# Tuning a minibinder against a CdiA-CT RNase A domain

The target is a bacterial CdiA-CT RNase A domain-containing protein from Enterobacterales. Its site spans a helix, neighbouring loops and nearby parts of another helix and a strand.

Target sequence: MKIWGHAIRGHVGKINAQLLARFEADPKIRASSTFTDMKTADWAIGNGVAANQDKISAFMAGSDTRIILNYESSTNIGRVIYKGQTKSIDSNKVVIVIDKDPLMPNGYRIQTAYPR

Starting design, an 88-residue helical minibinder: MPDWKEVIRTMYNKLYPFLVDIAKNFKDKEVREKAATIASIMKYTYDNIDKFSQAQLQKIAEMLDEMVLELVLKDKEFKRLFVKYMQQ

Backbone model:
């Protein structure tokens, strides 16, 4: 498990019933999603970071403390249920939220990540 | 590629004790019987996990997911207990 595993655990390996249950726990969310498993999540996040290195470099040089990155995989990496639906849709799109963190060797951490 | 053994193990570890309790204690007989069926399939698959291919495990996991979803959608008390259980 990569160093971000704790931060993303709520978005990994969930069944459709768990995805639906999240709308009950947090009525404000408009989508509930999961990576298929941790191996897939680690792969998708690693590639997403690699593909967005230019944006991360610019972010680290600037004053913003958070950046939201998008990555489109060549294969499906998870599933999304949109509010009002009961069936999930396969997704190849990843959102990665990065915060500056001076305690990290590279100065940032994965705050969360999830399929969209 | 997903590791469908880990998907099955995660489902079993998270849901098997809950489903066994539902199968023993839930008021509605139809819900008890369906929970028992899901629990039985989960346990058999978990106990024999090395005897299945990845494709077979994927199909089993998808079937189990759908069966649990059907209970959540059909019975309000089951849904309430499931939501509470998942928040622990």

All structures and binding changes here are computed, not measured. Each trial changes the binder and is compared with the incumbent, the best design so far.

## Trial 1: D3R+L69I

D3R+L69I probably brings a large loss in predicted affinity. In the incumbent, binder D3 makes a backbone hydrogen bond to target D37, and L69 in helix 3 packs against target N16. The variant has no reliable placement on the target, and the charge reversal cannot be separated from the altered branching.

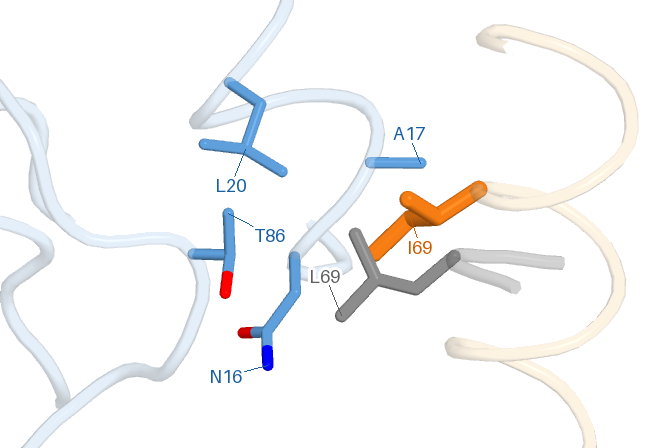
L69I beside target N16, A17, L20 and T86, with the old side chain gray, the new one orange and target residues blue. The close-ups each come from a single predicted structure, whose polar contacts are dashed; the text counts only contacts that most of the models share.

## Trial 2: K79R

The K79R mutant is predicted to bind about as well as the incumbent, which stays. In helix 4, arginine keeps lysine's salt bridge to target E24 but loses its packing there. The shared positive charge may be what matters.

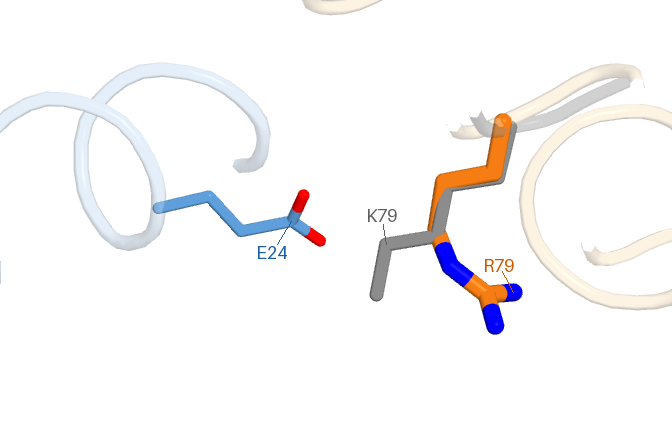
K79R beside target E24.

## Trial 3: F26H

After F26H, predicted affinity is higher, and the variant becomes the incumbent. Neither side chain at this loop position makes steady contact with the target, so the contacts do not explain the gain.

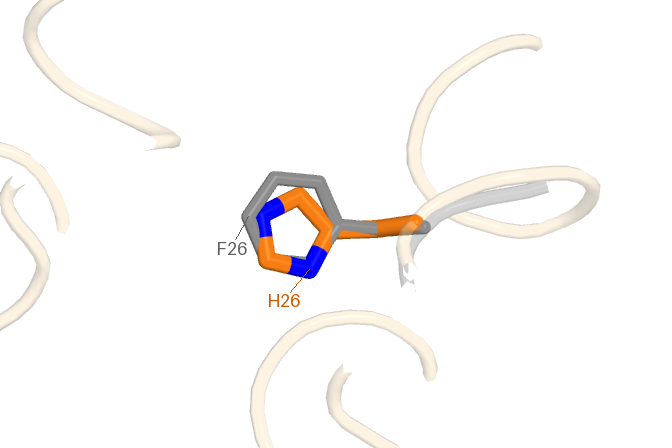
F26H, with no target residue close enough to draw.

## Trial 4: F82L

The forecast for F82L is a steep drop in affinity. In helix 4, phenylalanine lies against target A17, Q18 and A21. Leucine only grazes A17, and binder V83 loses its packing on target E24. Small alanines leave an open surface that a broad, nonpolar ring probably covers better.

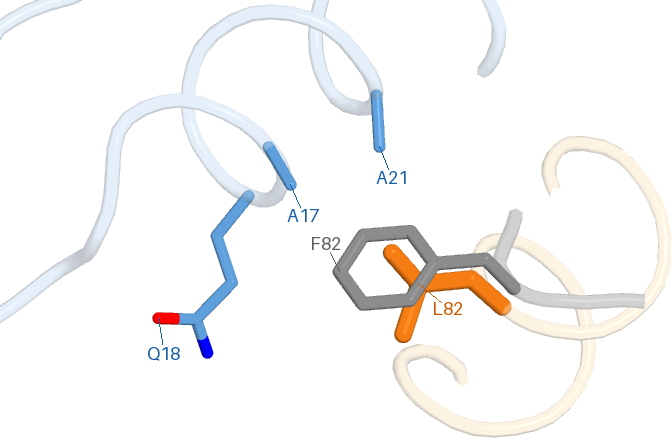
F82L beside target A17, Q18 and A21.

## Trial 5: D65I

The D65I mutant is expected to bind far less tightly. In helix 3, aspartate packs on target I15 and N16, hydrogen-bonds to the N16 backbone and forms a salt bridge with target R79. Isoleucine's side chain can make neither polar interaction, which may be why no dependable complex emerges.

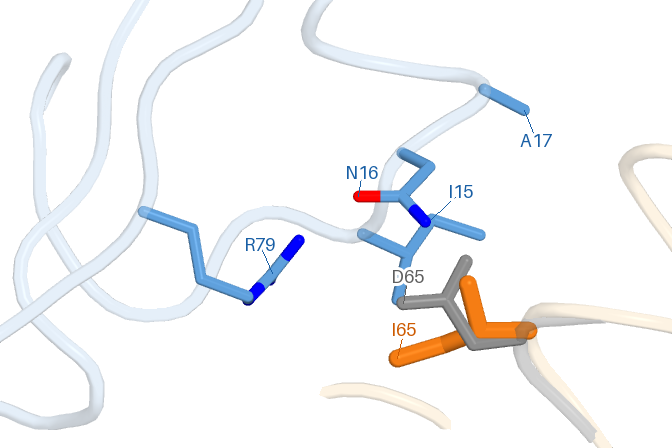
D65I laid onto the earlier design's pose, beside target I15, N16, A17 and R79.

## Trial 6: V7P+K27P

After V7P+K27P, predicted affinity is much lower. Binder V7 in helix 1 brushes target T36 and D37, while loop residue K27 has no steady contact. The variant's position is uncertain. Proline lacks a backbone NH and could disrupt helix 1, though neither change is tested alone.

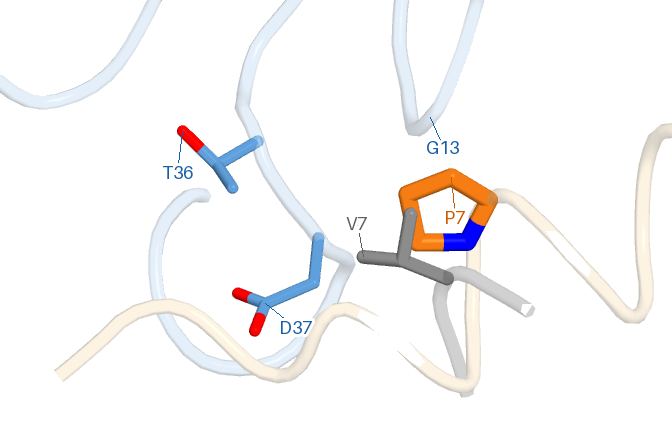
V7P beside target G13, T36 and D37.

## Trial 7: K29P+A61M

K29P+A61M points to a large gain in predicted affinity and becomes the incumbent. Position 29 in helix 2 has no steady target contact before or after. In helix 3, M61 reaches target I15, which alanine did not, while binder M11 loses its packing there. The new hydrophobic contact may help, as may proline stiffening the start of helix 2, but the credit belongs to the pair.

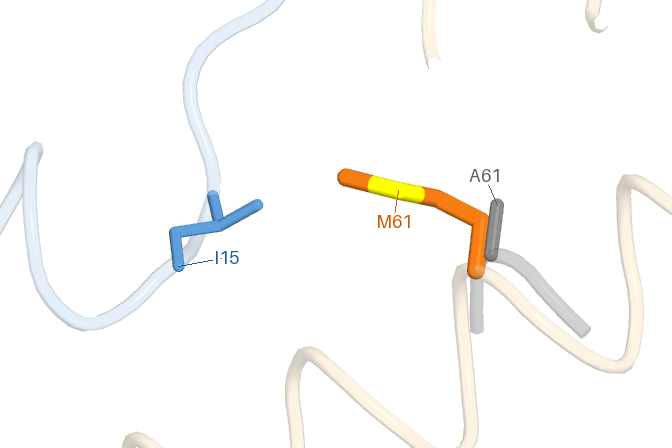
A61M beside target I15.

## Trial 8: F82H

The F82H mutant is predicted to bind much more weakly than the incumbent. Phenylalanine's packing on target A17, Q18 and A21 gives way to an unresolved binding mode. Histidine is aromatic but smaller and more polar, so a ring alone seems insufficient.

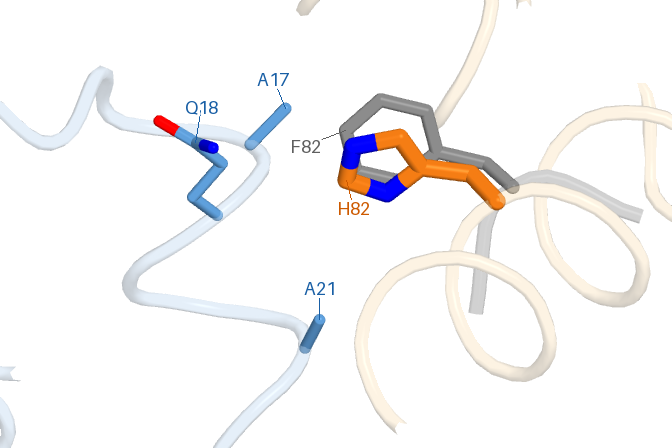
F82H beside target A17, Q18 and A21.

## Trial 9: L15A

After L15A, computed affinity is far lower. Binder L15 in helix 1 only skims target I15, and alanine has no steady contact. Binder M86 gains a backbone hydrogen bond to target Q18, but E66 loses its salt bridge to target K87, and L69 its packing on target N16 and K87. These distant effects suggest that leucine helps position the binder's helices.

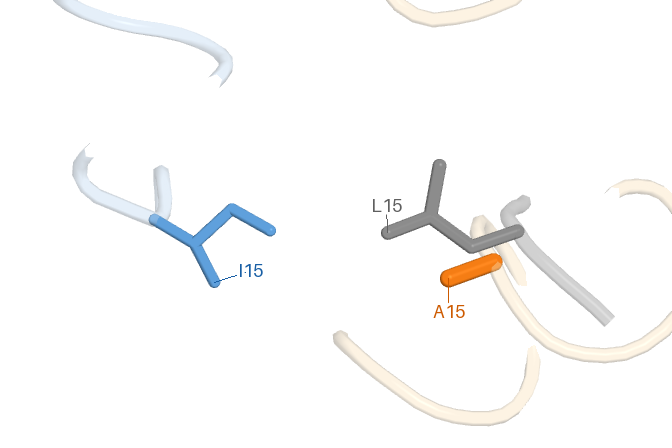
Binder L15A beside target I15.

## Trial 10: V72E

The outlook for V72E is a large loss in predicted affinity. Valine in helix 3 lightly touches target A17, and the glutamate variant finds no convincing pose. A charge beside that nonpolar methyl group may be costly to bury.

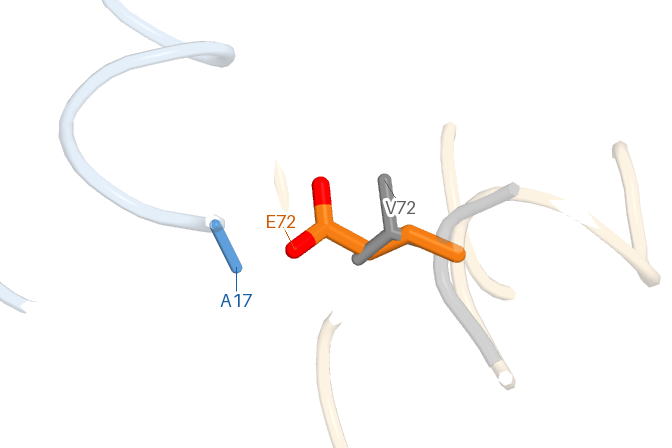
V72E laid onto the earlier design's pose, beside target A17.

## Trial 11: D3E+D65N

The D3E+D65N mutant is expected to bind far more weakly. Binder D3 hydrogen-bonds through the backbone to target D37, while D65 packs on target I15 and N16 and hydrogen-bonds to the N16 backbone. Both changes look conservative, yet the variant cannot be placed reliably. This trial alone cannot apportion the loss.

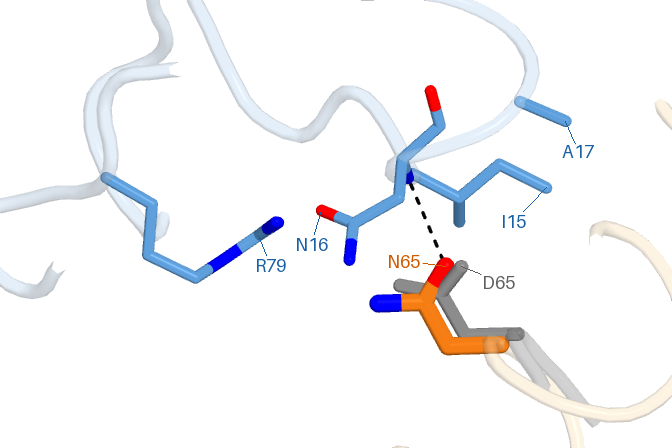
D65N beside target I15, N16, A17 and R79.

## Trial 12: M11I

After M11I, predicted affinity is higher, and this variant takes over as incumbent. In helix 1, methionine only grazes target I15, whereas isoleucine packs against it and binder M61 loses that contact. The stiffer, branched side chain may fit this hydrophobic spot more snugly.

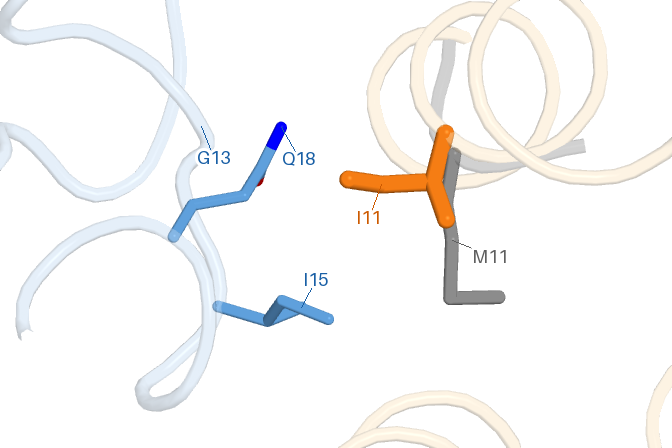
M11I beside target G13, I15 and Q18.

## Trial 13: F82R

The prediction for F82R is a sharp fall in affinity. Arginine replaces the ring covering target A17, Q18 and A21 with a flexible, charged chain, and no trustworthy pose results. Together with leucine and histidine, it suggests that this patch needs both breadth and nonpolar character.

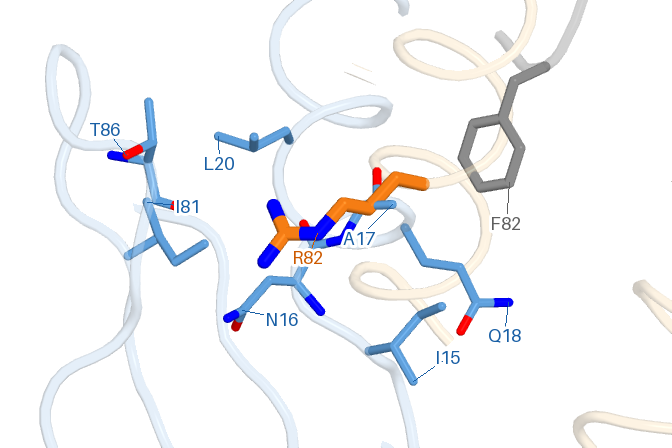
F82R laid onto the earlier design's pose, beside target I15, N16, A17, Q18, L20, I81 and T86.

## Trial 14: L15Y

The L15Y mutant is modelled to bind far less tightly. Where leucine skims target I15, tyrosine packs on and hydrogen-bonds to target Q18, and binder D65 regains its salt bridge to target R79. However, binder M1 loses a backbone hydrogen bond to target K39, while V7 and L69 lose packing on target D37 and K87, respectively. Like alanine, tyrosine may shift the binder's seating, outweighing its new contacts.

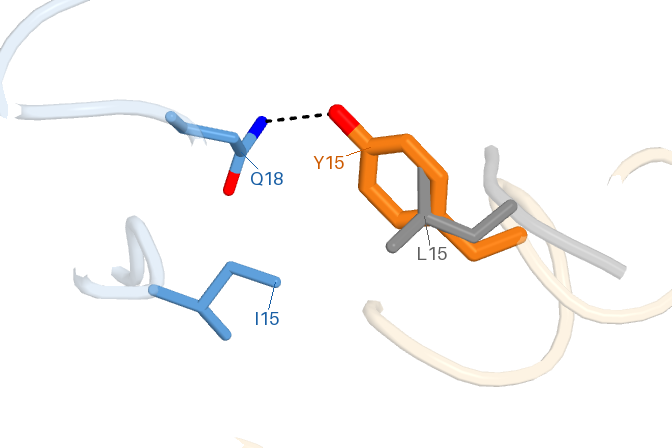
L15Y beside target I15 and Q18.

## Trial 15: W4T+V83T

After W4T+V83T, predicted affinity is much lower. Binder W4 in helix 1 packs on target T36, and V83 in helix 4 on target A21 and E24. The variant's placement is doubtful. Both changes remove nonpolar surface, and either or both could be responsible.

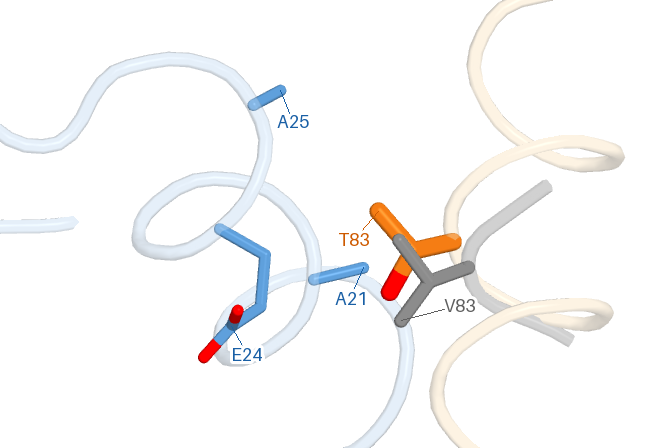
V83T beside target A21, E24 and A25.

## Trial 16: D65N

D65N alone probably brings a large loss in predicted affinity. Aspartate packs on target I15 and N16 and hydrogen-bonds to the N16 backbone, whereas asparagine yields no credible pose. Since the two are similar in size, the negative charge probably matters, even though this incumbent shows no salt bridge to target R79. This change would suffice to explain trial 11, leaving the effect of D3E unknown.

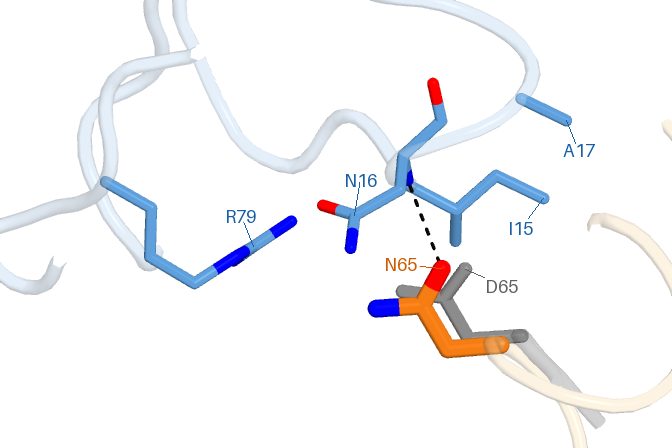
D65N beside target I15, N16, A17 and R79.

## The final design

The best design carries M11I+F26H+K29P+A61M. Its interface is confidently modelled, and its predicted affinity is far above that of the start.

Final sequence: MPDWKEVIRTIYNKLYPFLVDIAKNHKDPEVREKAATIASIMKYTYDNIDKFSQAQLQKIMEMLDEMVLELVLKDKEFKRLFVKYMQQ

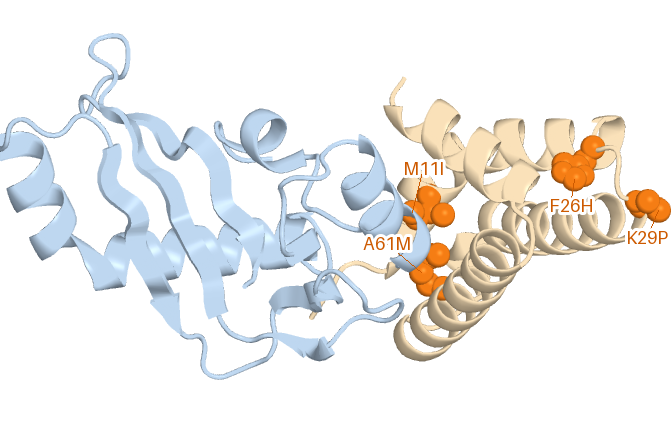
The final complex, with the target pale blue, the binder pale orange and side chains that differ from the start as orange spheres.

## What this target wants

The predictions favor a broad, nonpolar ring at binder position 82 over target A17, Q18 and A21, and aspartate at 65 against the target N16 backbone. Target I15 suits hydrophobic partners, here binder I11 and V68. Opposite target E24, lysine and arginine at 79 serve about equally.

Around these, binder W4 and V7 pack on target T36 and D37, L69 on target N16 and K87, and V83 on target A21 and E24. These positions were changed only in pairs, so their individual needs remain uncertain. The predictions also favor keeping H26 and the P29 and M61 pair, although none contacts the target steadily in the final model.

They argue against a smaller or more polar side chain at binder position 82, removing the charge at 65, placing glutamate at 72, and either shrinking or enlarging L15. Even a residue with little target contact may help hold the interface in place.